# Tuning a minibinder against a Rhodoplanes serenus protein

The target was the pyridoxamine 5'-phosphate oxidase putative domain-containing protein of Rhodoplanes serenus, possibly just one domain of it.

Target sequence: MQSFDEVVAEFLSRPKLMLHQPKWQQKAHPDFAAAGAKVVVSGSNAIVGRLVMTAHVLRVPRKYGFALIFRGKRVFALDVNPGRSHRNLLTKGAVSETHWQCWPAMEAEADGRDLMFAGWLNCFLLRARISGRFPIKPPPHRGQGVQLRLFNGD

Starting binder, 64 residues: MKLTEKEKRKIIIKELKAIGITDEEIAAVFEYFKDKDADEIYSDLLPYLESKEDLKAFVKSLMQ

Backbone model:
Amino acid sequence: MQSFDEVVAEFLSRPKLMLHQPKWQQKAHPDFAAAGAKVVVSGSNAIVGRLVMTAHVLRVPRKYGFALIFRGKRVFALDVNPGRSHRNLLTKGAVSETHWQCWPAMEAEADGRDLMFAGWLNCFLLRARISGRFPIKPPPHRGQGVQLRLFNGD
Amino acid sequence: MKLTEKEKRKIIIKELKAIGITDEEIAAVFEYFKDKDADEIYSDLLPYLESKEDLKAFVKSLMQ
Repeated sequence: MQSFDEVVAEFLSRPKLMLHQPKWQQKAHPDFAAAGAKVVVSGSNAIVGRLVMTAHVLRVPRKYGFALIFRGKRVFALDVNPGRSHRNLLTKGAVSETHWQCWPAMEAEADGRDLMFAGWLNCFLLRARISGRFPIKPPPHRGQGVQLRLFNGD
Repeated sequence: MKLTEKEKRKIIIKELKAIGITDEEIAAVFEYFKDKDADEIYSDLLPYLESKEDLKAFVKSLMQ
């Protein structure tokens, strides 16, 4: 009998297949959008999780994240958050707000790289061992407030 | 179109109720997230809001 931590470790370590294209949907909270897709462990359709991406549609700089949900628990995540500090024990200065978390500890692991959405997505899929040939669009953004163009070529 | 903190919390409550989360369970959610503002709470809940089964599992763990 495996513990939950052992089952999660197996899920995280194994190659996974994304079963369909994640598509961004506006949520009831107007500042947020989300997209997700089921993932399965390659060679085992019984071991299922969900890839979820979430984004704040108004924040500048951009804030968004990626997560694997497994049996109702967020077991692996990347939060891209360049505009907010997280304080860890003994931190003396500004801490990178972009960070990774992994079950069981889920402690923030800072990542100071300056990547765009596609770069972070690729890093997440590689670390999560998720494959799939679906195009994934960047999250919607309504920041700046200038989106009312009436003519092509303005 | 800027929402107040109270209006954002109402959105959270409405979505949880629509999925079938009880008033007692909703109180547990807000107690769990008592140190966070509504944007942070919504952001943390959002991955679970995509699956009724996952949300119910998360909320059940809070009731223990």

The target's site combined a strand surface (Phe32, Ala34, Val52, Thr54, Ile69), a loop from Lys27 to Pro30, and basic residues including Arg50 and Lys73. The binder's third helix lay across the strands, its first helix met the loop, and its fourth approached the basic residues. Every structure and binding outcome here was computed, and none was measured.

## 1. Positions 8 and 51

The first mutant changed lysine 8 to serine and serine 51 to aspartate. The old residues rested against target His29 and Arg50, respectively.

It was predicted to bind better and became the incumbent. Ser8 hydrogen-bonded to His29, while Asp51 placed a negative charge against Arg50. Either could have helped.

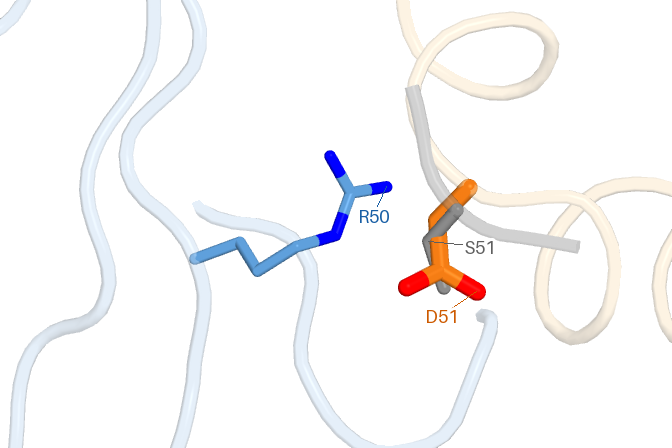
Serine 51 to aspartate beside target Arg50, with the old side chain gray, the new one orange and target residues blue. Dashes in these pictures mark polar contacts in a single prediction; the discussion ignores those that don't recur across predictions.

## 2. Positions 46, 49 and 61

Here leucine 46 went to valine, leucine 49 to methionine and serine 61 to glutamate. Leu46 touched target Lys27, Phe32, Ala34 and Thr54, Leu49 had no stable partner, and Ser61 grazed Lys73.

Predicted binding was unchanged, and the incumbent stayed. Val46 reached only Thr54, Met49 remained free, and Glu61 formed a salt bridge with Lys73, perhaps offsetting lost packing.

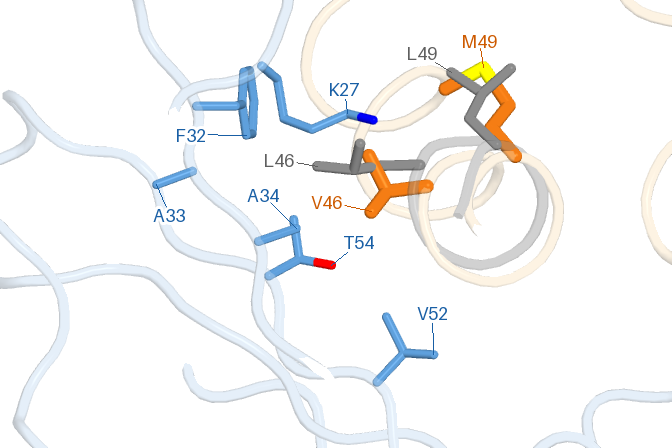
Leucine 46 to valine and leucine 49 to methionine, with target Lys27, Phe32, Ala34 and Thr54.

## 3. Positions 8 and 54

Serine 8 to lysine accompanied aspartate 54 to arginine. Ser8 hydrogen-bonded to target His29, while Asp54 paired with Arg50 and bonded to the Gly72 backbone.

The mutant was predicted to bind far worse and was dropped. No reliable pose emerged. Since the starting design had docked with Lys8, repulsion between the new arginine and target Arg50 was the likelier cause.

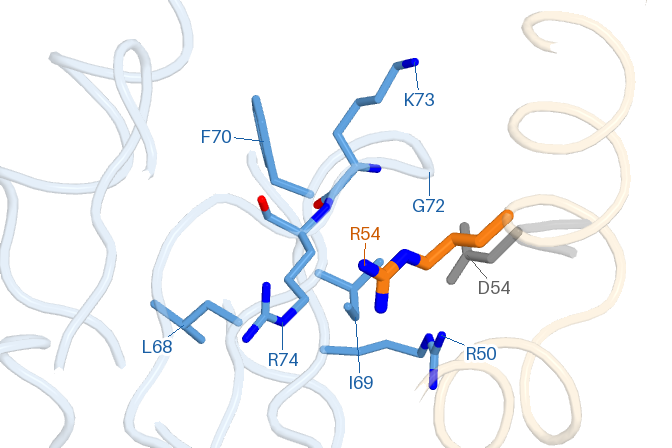
Aspartate 54 to arginine, laid onto the earlier pose, near target Arg50, Ile69 and Gly72.

## 4. Positions 6 and 51

This mutant combined lysine 6 to glutamate with aspartate 51 to serine. Lys6 had no lasting target contact, and Asp51 leaned on target Arg50.

The pair was predicted to be neutral and was not kept. Glu6 found no partner and Ser51 still touched Arg50. This hinted that Ser8 had mattered more in the first mutant, though neither substitution was isolated.

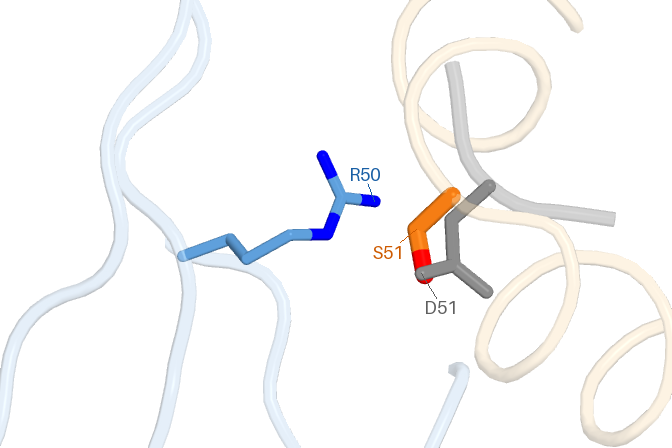
Aspartate 51 to serine beside target Arg50.

## 5. Positions 46 and 48

Next came leucine 46 to tryptophan and tyrosine 48 to histidine. Leu46 lay on the target's strands, while Tyr48 brushed target Gly72 and Arg74.

Predicted binding was sharply reduced, so the incumbent stood. The complex could not be placed confidently. Tryptophan may have been too bulky, although His48 could also have contributed.

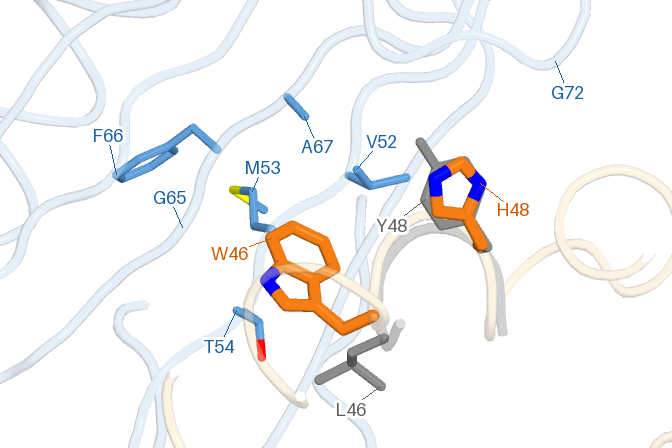
Leucine 46 to tryptophan and tyrosine 48 to histidine, with target Val52, Thr54 and Gly72.

## 6. Positions 42 and 46

Tyrosine 42 to methionine was paired with leucine 46 to phenylalanine. Both old residues touched target Lys27 and Phe32, and Tyr42 also met His29.

These substitutions were predicted to be strongly deleterious and were discarded. The pose was uncertain. Losing the tyrosine ring, crowding position 46, or both could have unseated the helix.

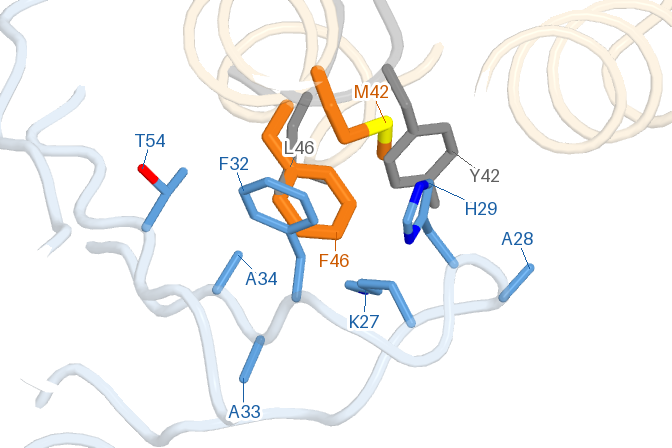
Tyrosine 42 to methionine and leucine 46 to phenylalanine, with target Lys27, His29 and Phe32.

## 7. Positions 8, 47 and 50

The substitutions were serine 8 to lysine, proline 47 to isoleucine and glutamate 50 to proline. Ser8 bonded to target His29, and Glu50 paired with Lys27. Pro47 sat on Val52, Thr54 and Ile69, its backbone hydrogen-bonded to Arg50.

Predicted binding fell steeply, and nothing was retained. There was no dependable pose. Moving a proline probably reshaped the helix, and the Lys27 charge pair was no longer possible.

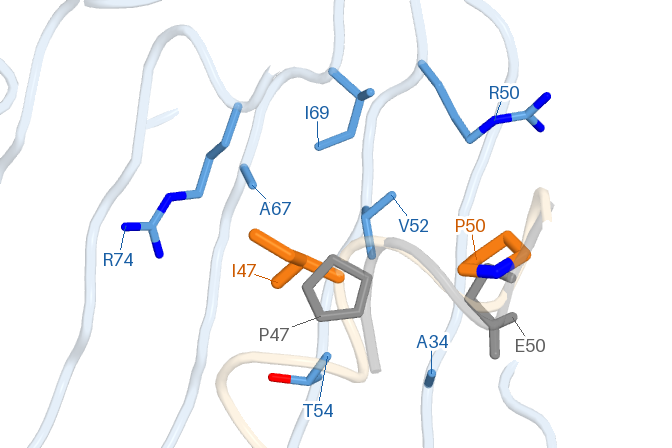
Proline 47 to isoleucine and glutamate 50 to proline, with target Arg50, Val52 and Ile69.

## 8. Positions 3 and 39

This mutant carried leucine 3 to phenylalanine and aspartate 39 to alanine. Leu3 covered target His29 and Pro30, while Asp39 hydrogen-bonded to His29 near the like-charged Asp31.

Predicted binding was about the same, leaving the incumbent in place. Phe3 kept both contacts, and Ala39 only skimmed His29 and Phe32. Relief of repulsion may have balanced the lost bond.

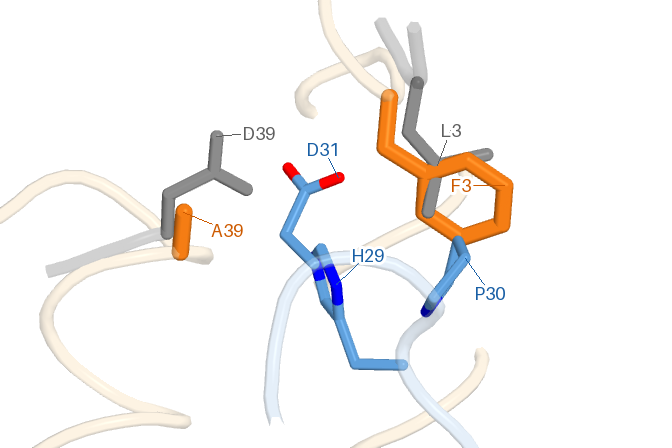
Leucine 3 to phenylalanine and aspartate 39 to alanine, with target His29, Pro30 and Asp31.

## 9. Positions 8 and 50

Serine 8 to lysine came with glutamate 50 to lysine. The old residues held a hydrogen bond to target His29 and a salt bridge to Lys27, respectively.

The mutant was predicted to bind much worse and was set aside. It had no trustworthy pose, plausibly because Lys50 repelled Lys27, with the lost serine adding to the cost.

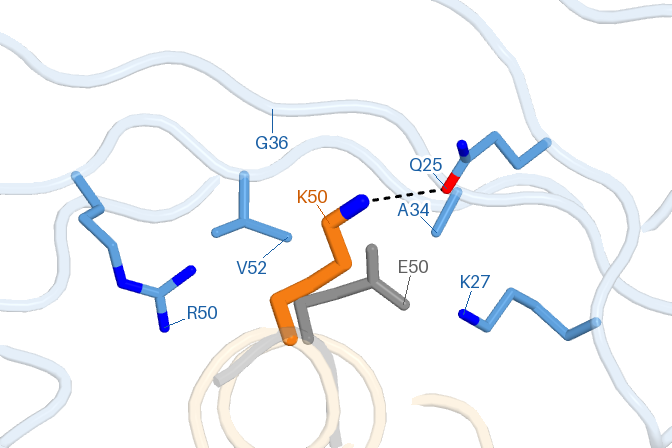
Glutamate 50 to lysine near target Lys27, Ala34 and Arg50.

## 10. Positions 3 and 51

Leucine 3 to arginine joined aspartate 51 to asparagine. Leu3 lay against target His29 and Pro30, and Asp51 against Arg50.

Predicted binding was greatly reduced, and both were dropped. Arg3 gained a salt bridge to Asp31 but left His29, while Asn51 still touched Arg50. An exposed charge pair may have been a poor trade for nonpolar packing.

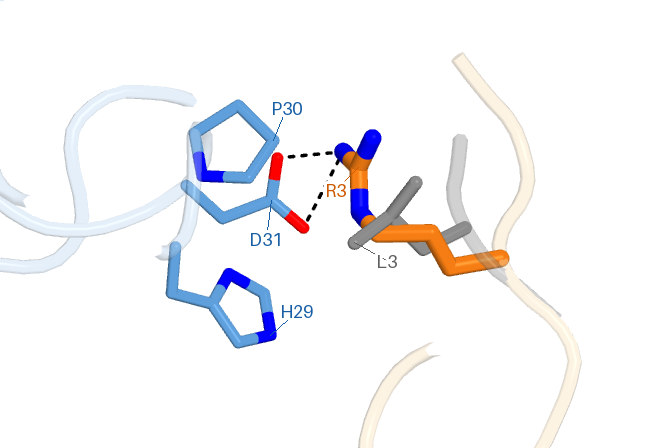
Leucine 3 to arginine, with target His29, Pro30 and Asp31.

## 11. Positions 3 and 61

Here the changes were leucine 3 to tyrosine and serine 61 to valine. Leu3 touched target His29 and Pro30, and Ser61 just reached Lys73.

The combination was predicted to be highly deleterious and was rejected. Both new residues kept essentially the old contacts, which left the drop unexplained.

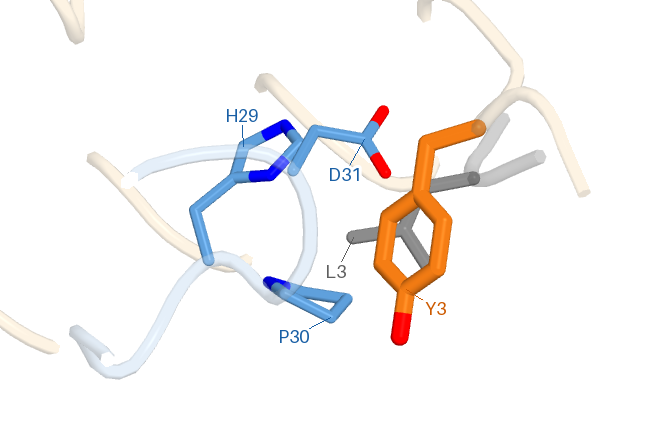
Leucine 3 to tyrosine, with target His29, Pro30 and Asp31.

## 12. Positions 3, 46 and 47

This mutant changed leucine 3 to lysine, leucine 46 to alanine and proline 47 to isoleucine. Leu3 met the target's loop, and the other two its strands.

It was predicted to bind far worse and went no further. No convincing pose was found, perhaps because packing was disturbed in both areas at once.

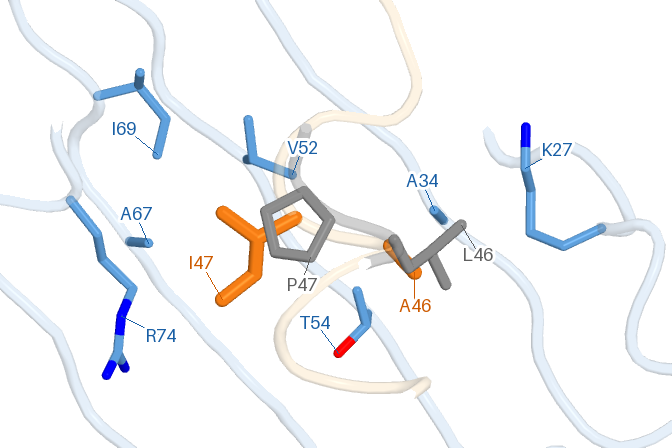
Leucine 46 to alanine and proline 47 to isoleucine, with target Ala34, Val52, Thr54 and Ile69.

## 13. Positions 39, 42 and 50

Aspartate 39 to phenylalanine, tyrosine 42 to histidine and glutamate 50 to proline came together. Asp39 bonded to target His29, Tyr42 touched Lys27, His29 and Phe32, and Glu50 paired with Lys27.

Predicted binding dropped heavily, so the incumbent remained. The binder shifted, with Phe39 reaching a target patch that included His56, Lys63 and Tyr64. His42 lost His29 and Pro50 had no steady partner, so the new packing apparently could not replace the old.

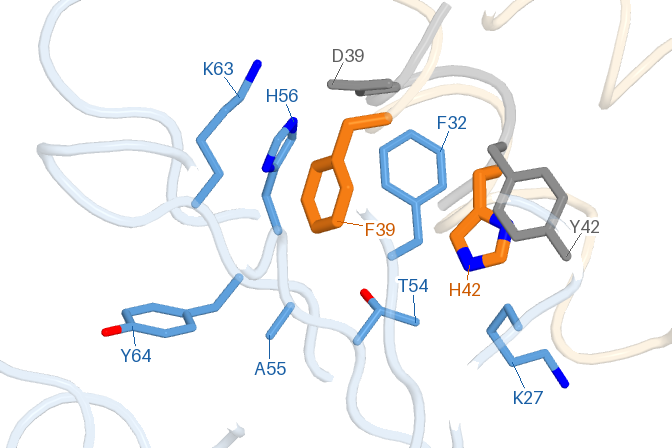
Aspartate 39 to phenylalanine and tyrosine 42 to histidine near target Phe32, His56 and Tyr64, with the old binder laid onto the new pose.

## 14. Positions 15, 50 and 51

The substitutions were glutamate 15 to glutamine, glutamate 50 to tyrosine and aspartate 51 to glutamine. The old residues contacted target Ala28, Lys27 and Arg50, respectively.

The set was predicted to be very deleterious and was abandoned. Gln15 barely reached Ala28, Tyr50 moved onto Arg50 and Val52, and Gln51 lost contact. Binder Pro47 also lost its backbone bond. Removing acids from a basic site probably hurt.

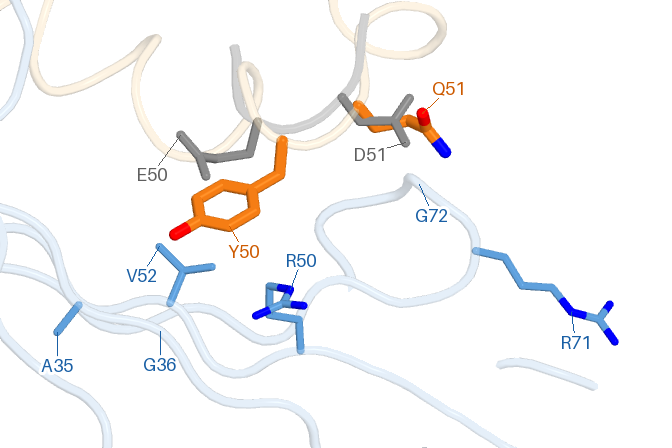
Glutamate 50 to tyrosine and aspartate 51 to glutamine near target Arg50 and Val52, with the old binder laid onto the new pose.

## 15. Positions 43 and 51

Serine 43 to lysine accompanied aspartate 51 to tyrosine. Ser43 rested on target Phe32, and Asp51 on Arg50.

This mutant was predicted to bind much worse and was not adopted. Lys43 still met Phe32, while Tyr51 touched Arg50 and Val52 and bonded to the Ala37 backbone. Binder Pro47 lost its bond to Arg50, suggesting that the added bulk had nudged the helix.

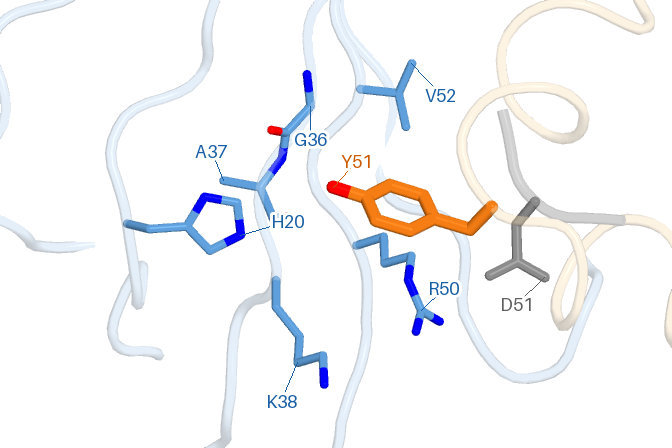
Aspartate 51 to tyrosine, with target Ala37, Arg50 and Val52.

## 16. Positions 11, 43 and 46

This mutant took isoleucine 11 to threonine, serine 43 to glycine and leucine 46 to valine. Ile11 touched target Ala28 and His29, Ser43 met Phe32, and Leu46 spanned Lys27, Phe32, Ala34 and Thr54.

Predicted binding was improved, making this the incumbent. Thr11 kept its partners, Gly43 grazed Phe32 and Thr54, and Val46 packed against both. Binder Tyr48 gained Gly72, and Asp39 no longer sat close to target Asp31. Smaller side chains may have let the helix settle, though none could be credited individually.

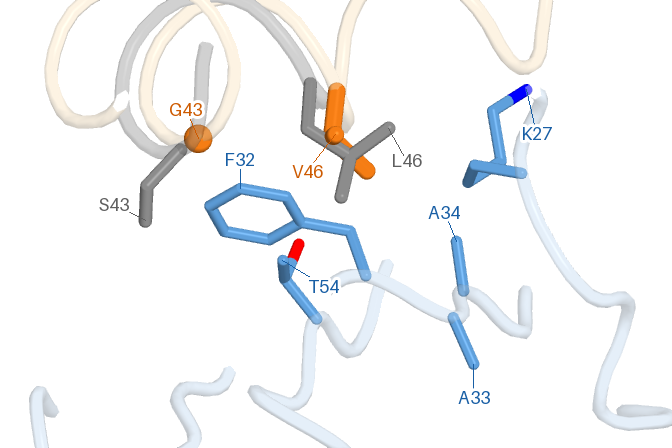
Serine 43 to glycine and leucine 46 to valine, with target Lys27, Phe32, Ala34 and Thr54.

## 17. Positions 19 and 49

Isoleucine 19 to leucine was combined with leucine 49 to methionine. Ile19 had no steady target contact, and Leu49 only brushed target Lys27.

The pair was predicted to be beneficial and was kept. Neither new residue held a target contact, so any effect was presumably indirect. Elsewhere, binder Met1 gained target Leu58, and Val46 lost Phe32.

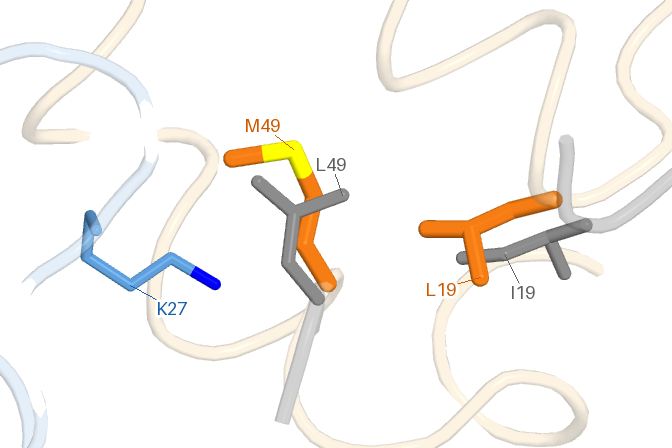
Isoleucine 19 to leucine and leucine 49 to methionine, with target Lys27.

## The resulting design

The best design combined mutants 1, 16 and 17. It had a confidently modelled interface and was predicted to bind far better than the start.

Final sequence: MKLTEKESRKTIIKELKALGITDEEIAAVFEYFKDKDADEIYGDLVPYMEDKEDLKAFVKSLMQ

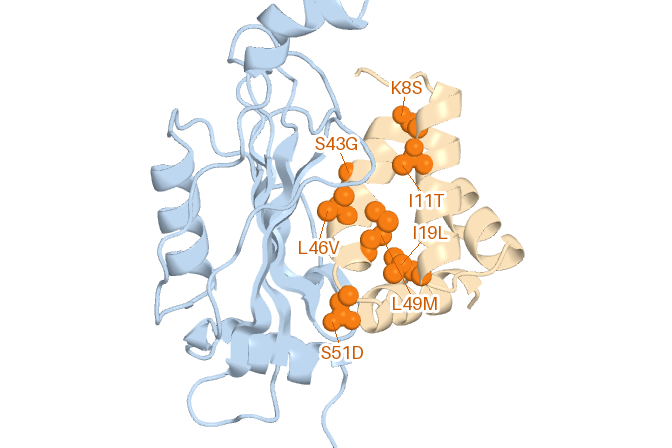
The final complex, with the target pale blue, the binder pale orange and side chains that differ from the start as orange spheres.

## What this target wants

Every mutant carried several substitutions, so the preferences at individual positions remain inferences.

Facing the target's basic residues, the predictions favored acids: binder Glu50 against Lys27 and Asp54 against Arg50. Asp51 also paired with Arg50 in the final model, though serine had been tolerated there.

Over the strands, they favored compact binder residues: Gly43, Val46 on target Thr54, and Pro47 on Val52 and Ile69. Binder Tyr42 and Tyr48 flanked these, covering target Phe32 and Ile69, respectively.

Around target His29 and Pro30, they favored leucine or phenylalanine at binder position 3, a hydrogen-bonding serine at 8 and threonine at 11.

Predicted binding was much poorer in mutants with positive charge at binder positions 3, 43, 50 or 54, aromatic bulk at 46 or 51, a replacement for Tyr42 or Pro47, or any loss of Glu50. New contacts alone did not rescue mutants that gave up the established ones.